Target, the rosid small ribosomal subunit protein uS15c: MVKNSFSSVISQEEKKENGGSVEFQVVSFTNKIRRLTSHLELHKKDYLSQRGLRKILGKRQRLLSYLSKKNKMRYKELINQLDIRESKTQ

Starting binder, an 89-residue minibinder: MTRREALRALARAYRRLRRIRRRARARGASPEVLRRLAKAADDLEFAEMVAEIAYDDPDTILSPEEVASMRRRFRSLWAQFDEIWERLQ

Predicted complex (target, then binder):
């Protein structure tokens, strides 16, 4: 059974061209964020998981900010593929 | 709970899971037992993910509530392991 076609597709393409890339790291963090978010919907008092979610959201944001400054085309493509909302944070 | 304690707890849990999987293969576990085993394995992988994130920074200090959450998670996991093991004899 295919576990997660979204993750598998991106991982396969990234490995061929940019193993260990920023995009690969963002995908990894996004998968963890989604697991933590789903878990916390059912387990709202899991404080360690809450801390973990906040921490990894911050790590992903730092990588996305770096990518947006270095290569806007790669940034736009990545957030579209992962369905990540663009930040308008002040 | 310290990083070292968490790592030791994870190592013990993975060793226990390997033993349970070996017994399940040998005994031909029922679909229900296999579902419970899959859930316990997923819970252990989740615990590992959370621990890796929490202790990634060696200066991390967990609150008492966060430590309690971690300890409760391992107690629940071991209870699941015990139940599965008993169903496999």
């Amino acid at each position: 059974m295919v576990k997660n076609s979204f993750s598998s597709v991106i991982s396969q393409e990234e490995k061929k061209e940019n193993g260990g890339s920023v995009e690969f790291q963002v995908v990894s963090f996004t998968n963890k964020i989604r697991r933590l978010t789903s878990h916390l919907e059912l387990h709202k008092k899991d404080y360690l998981s809450q801390r973990g979610l906040r921490k990894i959201l911050g790590k992903r944001q730092r990588l996305l900010s770096y990518l947006s400054k270095k290569n806007k085309m790669r940034y736009k493509e990545l957030i579209n593929q992962l369905d990540i909302r663009e930040s308008k944070t002040q | 709970m310290t990083r070292r304690e968490a790592l030791r707890a994870l190592a013990r849990a993975y060793r226990r899971l390997r033993r349970i999987r070996r017994r399940a293969r040998a005994r031909g576990a029922s679909p229900e037992v296999l579902r419970r085993l899959a859930k316990a394995a997923d819970d252990l992988e989740f615990a590992e993910m959370v621990a890796e994130i929490a202790y990634d920074d060696p200066d991390t200090i967990l609150s008492p509530e966060e430590v309690a959450s971690m300890r409760r998670r391992f107690r629940s996991l071991w209870a699941q392991f015990d139940e599965i093991w008993e169903r496999l004899q």

The site on the target was mostly helical and distinctly basic. One stretch presented Lys32, Arg35, Leu36 and His39, a loop carried Lys45 and Asp46, and a second helical stretch supplied Tyr47, Leu48, Ser49, Arg51, Gly52, Lys55, Ile56 and Lys59. The binder met this surface with its second and third helices and the loop between them.

At each step, a script made one replacement in the running best. All structures and outcomes were computed rather than measured, so every effect on binding is a prediction.

## Step 1: L62Q

L62Q seemed to diminish predicted affinity. Leu62, in the binder's loop, had rested against target Leu48 and Arg51, and with glutamine there the complex could not be modelled reliably. A polar amide was probably a poor partner for a leucine and the hydrocarbon stem of an arginine. The starting design remained the running best.

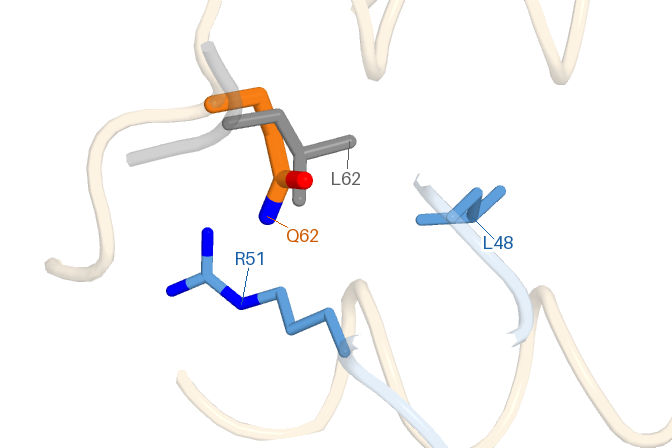
L62Q laid onto the earlier pose, with the old side chain in gray, the new one in orange, and target Leu48 and Arg51 in blue. Here and below, any dashes link polar atoms that lie close in one sampled model; the text goes by what most predictions agree on, which may be fewer bonds.

## Step 2: F46L

If I had to sum up the prediction for F46L in a word, it'd be worse. Phe46, on the binder's second helix, had lain across target Arg35, Leu36 and His39. The variant had no convincing pose and was dropped. Leucine is still hydrophobic, so I suspect the ring's breadth and flatness mattered.

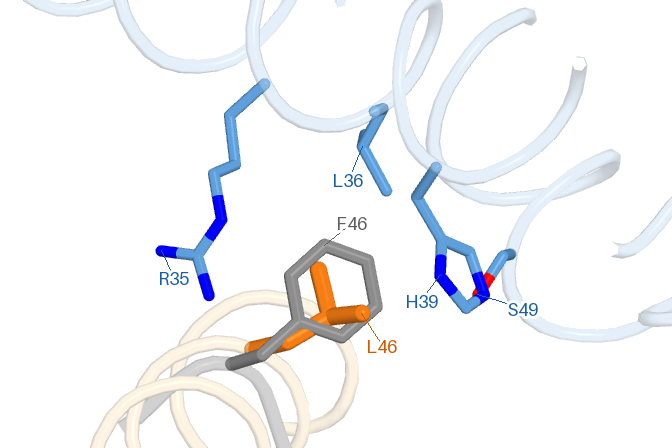
F46L beside target Arg35, Leu36, His39 and Ser49.

## Step 3: D42P

With D42P on the binder, computed affinity decreased relative to the running best. Asp42 had formed a salt bridge from the second helix to target Arg35, and the variant's placement was uncertain. Proline removes the charge and lacks the backbone NH that a helix uses for hydrogen bonding, and either could have been responsible. Asp42 stayed.

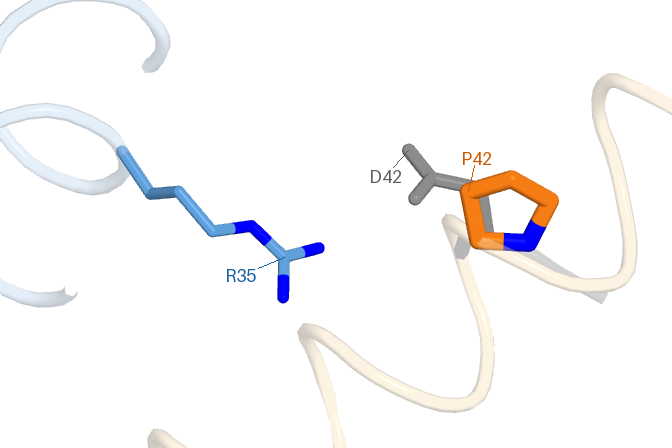
D42P superimposed on the earlier pose, next to target Arg35.

## Step 4: M49H

With M49H applied, binding to the target was predicted to be reduced. Met49, on the binder's second helix, had fitted against target Lys32, Arg35 and Leu36. Histidine gave no dependable pose and was discarded. Its rigid, polar ring presumably could not follow that surface as a flexible, nonpolar methionine did.

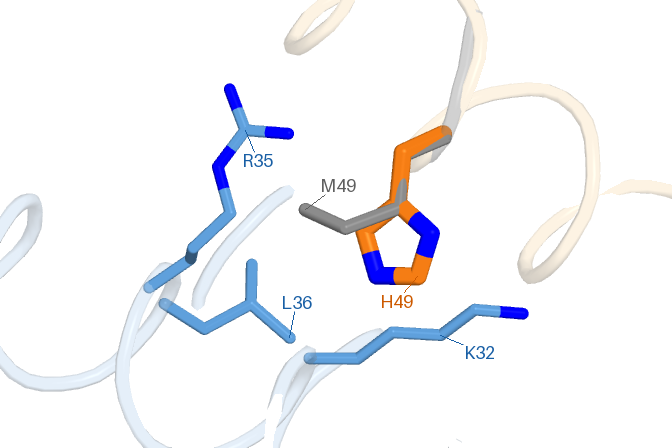
M49H laid onto the earlier pose, among target Lys32, Arg35 and Leu36.

## Step 5: E45D

Once E45D was made, the modelled interaction with the target was greatly strengthened. Glu45, on the binder's second helix, had made no persistent target contact, whereas Asp45 formed a salt bridge with target Arg35. Farther away, binder Ser69 gained a hydrogen bond to the backbone of target Tyr47.

The charge was unchanged, so the likely explanation was geometric: being one methylene shorter, aspartate may have held its carboxylate where the arginine could use it. E45D was carried forward.

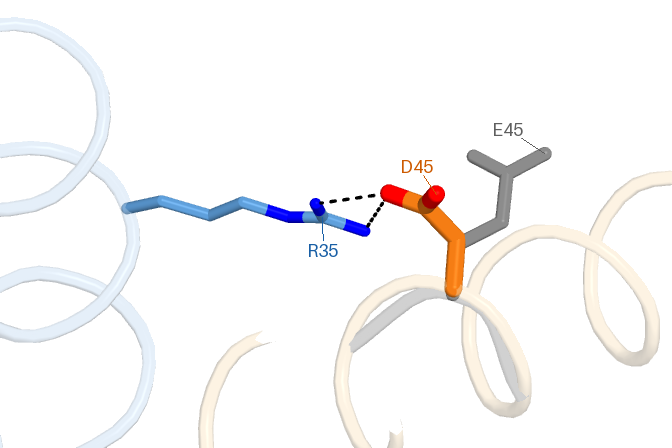
E45D next to target Arg35.

## Step 6: F74L

F74L seemed to enhance predicted affinity. Neither side chain at this third-helix position made lasting contact with the target, and the only change seen elsewhere was that binder Ile53 stopped packing against target Lys55. The contacts did not explain the gain. F74L joined E45D in the running best.

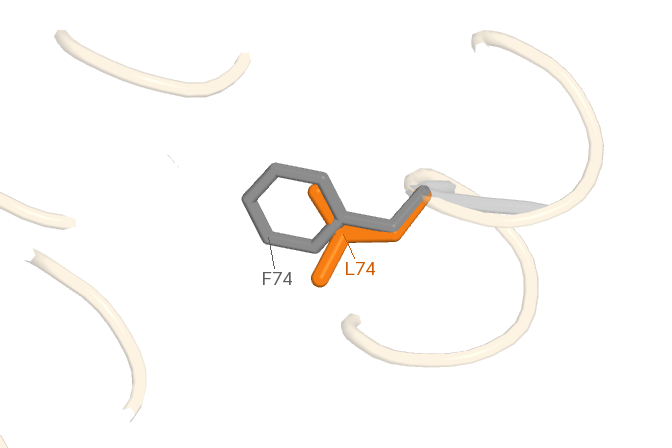
F74L with the old binder laid onto the new pose and no target residue near enough to draw.

## Step 7: F46V

In a couple of words, the prediction for F46V was much worse. Binder Phe46 had covered target Arg35, Leu36 and His39, and with valine no trustworthy pose emerged. Valine is smaller than leucine and, being β-branched, less comfortable in a helix. Both results suggested that this patch needed a large side chain, and Phe46 was retained.

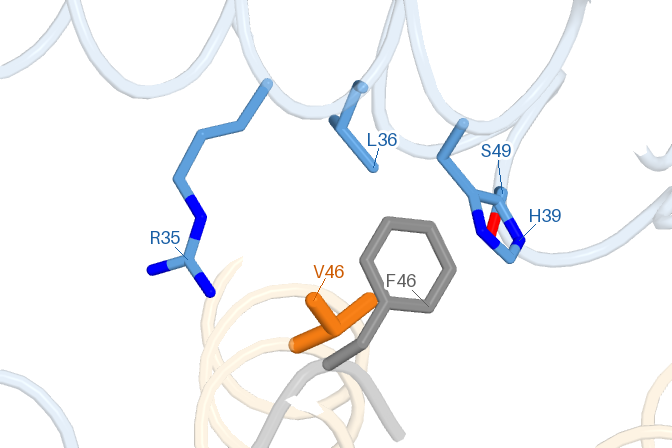
F46V facing target Arg35, Leu36, His39 and Ser49.

## Step 8: D45E

With D45E on the binder, predicted affinity fell below that of the running best. Restoring the original glutamate removed the salt bridge to target Arg35 and left no stable contact in its place. Binder Asp42 also lost a backbone hydrogen bond with that arginine. The reversal supported the idea that the length of the acid mattered, and Asp45 was kept.

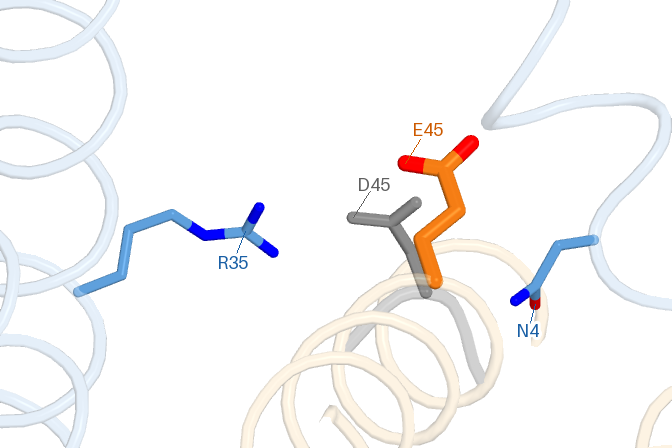
D45E with target Asn4 and Arg35.

## Step 9: S63A

With S63A applied, modelled binding was roughly maintained. Ser63, in the binder's loop, only grazed target Arg51, and alanine did the same, so the hydroxyl apparently contributed little. The replacement was not adopted.

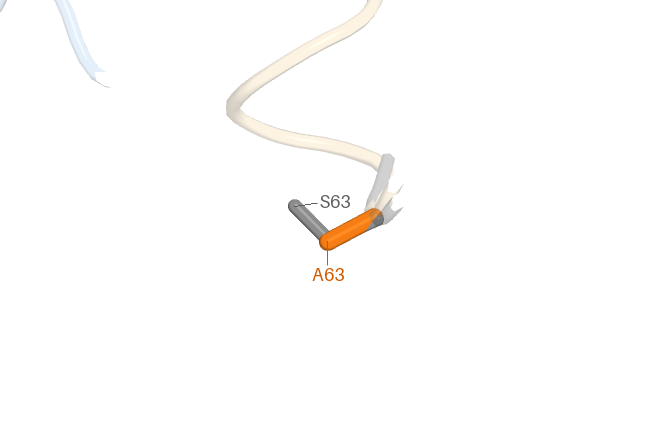
S63A, with no target residue close enough to be drawn.

## Step 10: M49Q

Once M49Q was made, the predicted interaction was severely undermined. Where binder Met49 had packed against target Lys32, Arg35 and Leu36, glutamine merely brushed Lys32 and Arg35. Binder Ile61 also lost its backbone hydrogen bond with target Arg51, although binder Ala54 gained contact with target Leu48.

Glutamine has about the reach of methionine, so, taken with histidine, this pointed to a need for nonpolar character. Met49 stayed.

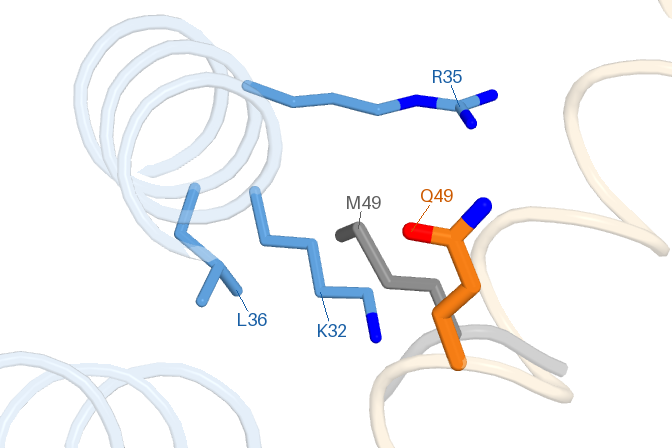
M49Q beside target Lys32, Arg35 and Leu36.

## Step 11: E66I

E66I seemed to diminish computed affinity sharply. Glu66, on the binder's third helix, had lain against target Tyr47, Leu48 and Arg51 and formed a salt bridge with the arginine. Isoleucine kept the packing with Tyr47 and Leu48 but lost Arg51 altogether.

The changes spread along the second helix. Binder Glu52 gained contact with target Phe6, while binder Ala54 picked up packing with target Leu48 and a backbone hydrogen bond with Arg51. Against that, target Arg35 lost its salt bridge with binder Asp45 and its backbone hydrogen bond with Asp42, and binder Ile53 lost its backbone hydrogen bond with target Lys55. I inferred that the Glu66 charge pair helped to seat the whole binder. The variant was dropped.

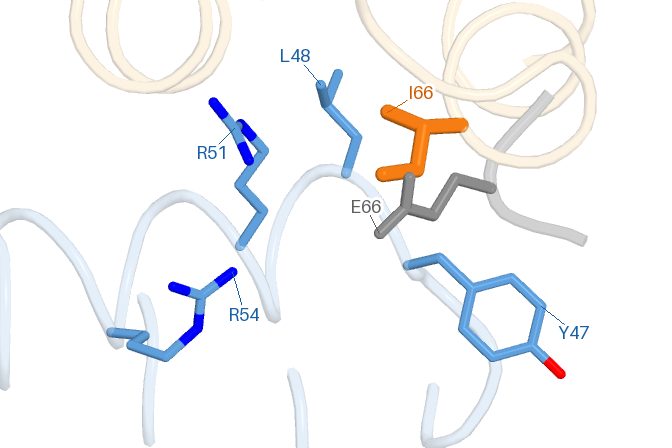
E66I with target Tyr47, Leu48, Arg51 and Arg54.

## Step 12: R72Q

My one word for the predicted effect of R72Q would be neutral. Arg72, on the binder's third helix, had made only glancing contact with target Lys45, and glutamine had no regular partner. Removing a positive charge near a lysine might have eased repulsion, but the position was probably too peripheral to matter. The running best was unchanged.

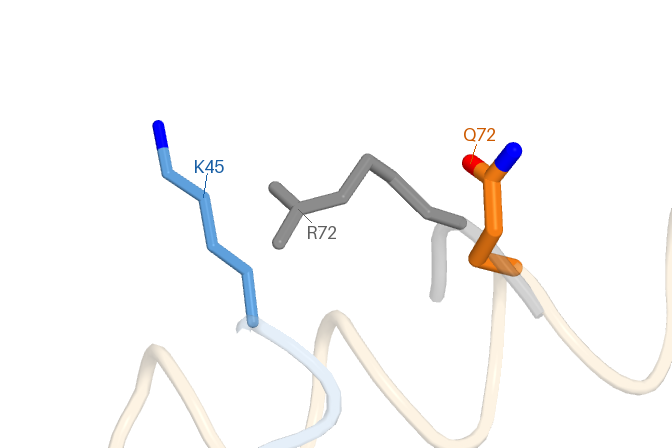
R72Q near target Lys45.

## Step 13: E66W

With E66W on the binder, computed affinity dropped far below that of the running best. The variant could not be placed with any confidence. Tryptophan could not reproduce the salt bridge from binder Glu66 to target Arg51, and its bulk may also have crowded target Tyr47 and Leu48. As with isoleucine, hydrophobic surface seemed no substitute for the charge, and Glu66 stayed.

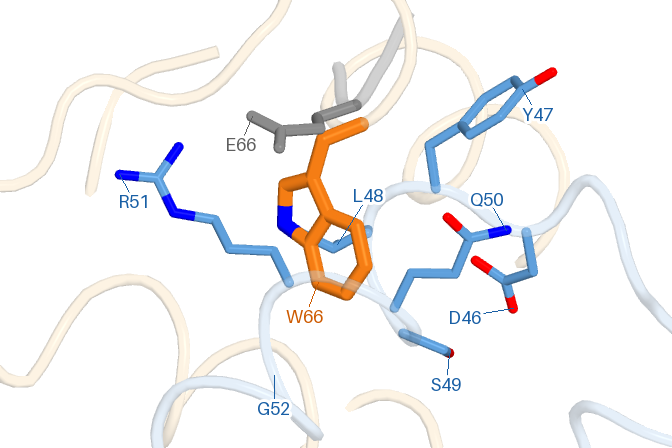
E66W laid onto the earlier pose, alongside target Asp46, Tyr47, Leu48, Ser49, Gln50, Arg51 and Gly52.

## Step 14: E52W

With E52W applied, binding was expected to be reduced. Neither glutamate nor tryptophan at this second-helix position held a consistent target contact in this comparison, so the contacts offered no explanation. Losing an acid near such a basic surface was one possible cost. Glu52 was retained.

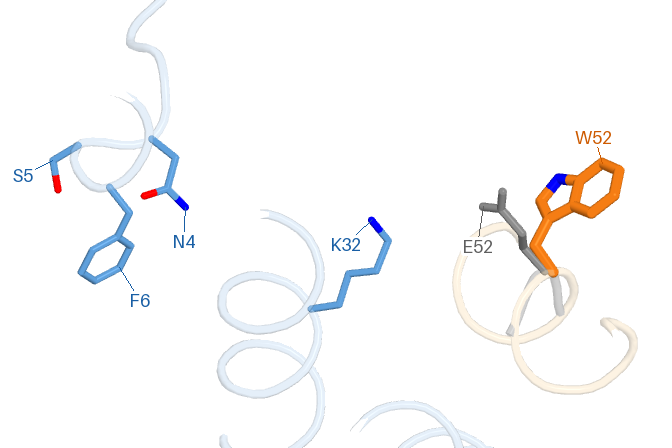
E52W with target Asn4, Ser5, Phe6 and Lys32.

## Step 15: V50Y

Once V50Y was made, the modelled interaction was badly undermined. Val50, on the binder's second helix, had sat against target Leu48, and the tyrosine variant yielded no reliable arrangement. Most likely, a space that suited a compact aliphatic group could not take a long ring with a polar tip. Val50 stayed.

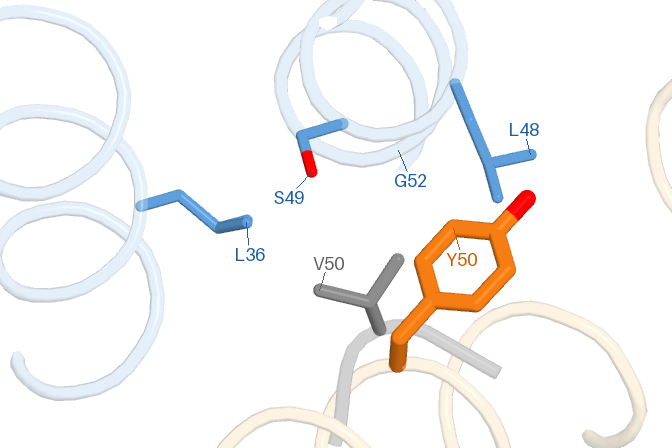
V50Y among target Leu36, Leu48, Ser49 and Gly52.

## Step 16: D56E

D56E seemed to lower predicted affinity. In the running best, Asp56 on the binder's second helix formed salt bridges with target Lys55 and Lys59. Glutamate packed against Lys59 and kept that bridge, but let go of Lys55. Across the site, target Arg35 lost its salt bridge with binder Asp45 and its backbone hydrogen bond with Asp42. The longer acid may have nudged the helix out of position, and it was not kept.

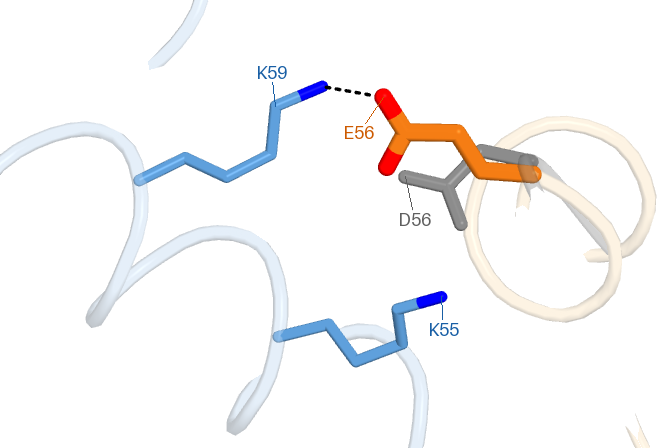
D56E beside target Lys55 and Lys59.

## Step 17: A54I

Summed up in a word, the prediction for A54I was better. Ala54, on the binder's second helix, had offered only a backbone hydrogen bond with target Lys55. Isoleucine preserved it and added packing against target Leu48 and Arg51, while binder Leu62 gave up its contact with Arg51. The larger side chain probably filled space that alanine had left open, and A54I was carried forward.

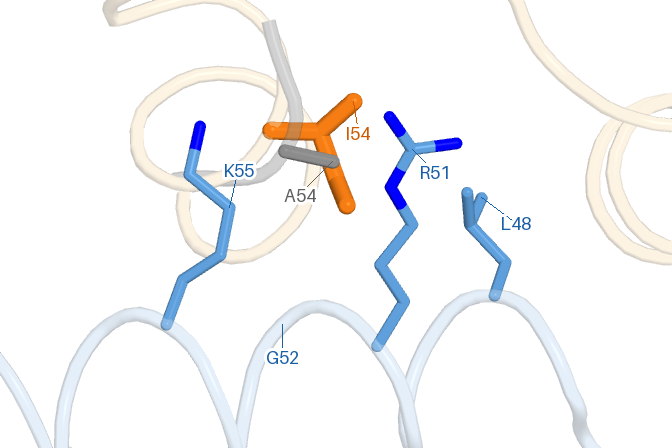
A54I with target Leu48, Arg51, Gly52 and Lys55.

## The resulting design

The overall best was E45D+F74L+A54I, which had a confidently modelled interface and was predicted to bind far better than the starting design.

Final binder: MTRREALRALARAYRRLRRIRRRARARGASPEVLRRLAKAADDLDFAEMVAEIIYDDPDTILSPEEVASMRRRLRSLWAQFDEIWERLQ

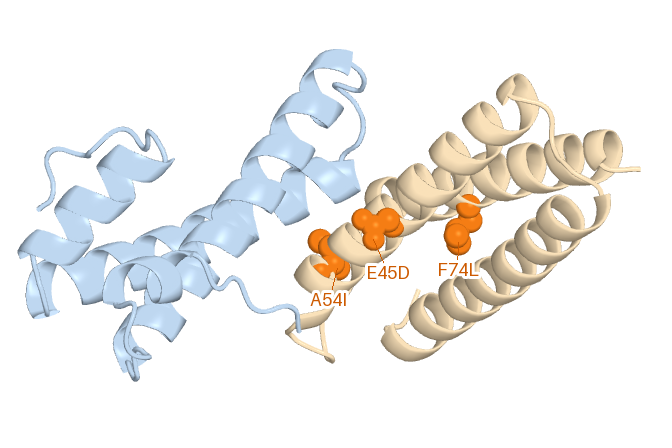
The whole final complex, with the target in pale blue, the binder in pale orange, and the side chains changed by E45D+F74L+A54I as orange spheres.

## What this target wants from a binder

The predictions favored a closely fitted nonpolar centre. Against target Arg35 and Leu36, that meant a broad aromatic ring at binder position 46 and a flexible nonpolar chain such as methionine at 49. Around target Leu48, it meant the binder's compact Val50 and the larger aliphatic Ile54 and Leu62. Binder Ile53 and Met70 added packing, but were never varied.

Around that centre, they favored acids of suitable reach: binder Asp42 and Asp45 for target Arg35, binder Asp56 for target Lys59, and binder Glu66 for target Arg51. The final model also paired binder Glu52 with target Lys32, and the untested binder Arg73 with target Asp46. Leucine was preferred to phenylalanine at binder position 74 for no evident reason, while the replacements at 63 and 72 made little difference.

On the binder, the predictions argued against shrinking Phe46, putting polar side chains at 49 or 62, placing proline at 42, introducing bulky aromatics at 50 or 52, and trading Glu66 for a hydrophobic residue. They also argued against treating the acids as interchangeable: at both 45 and 56, they favored aspartate over glutamate.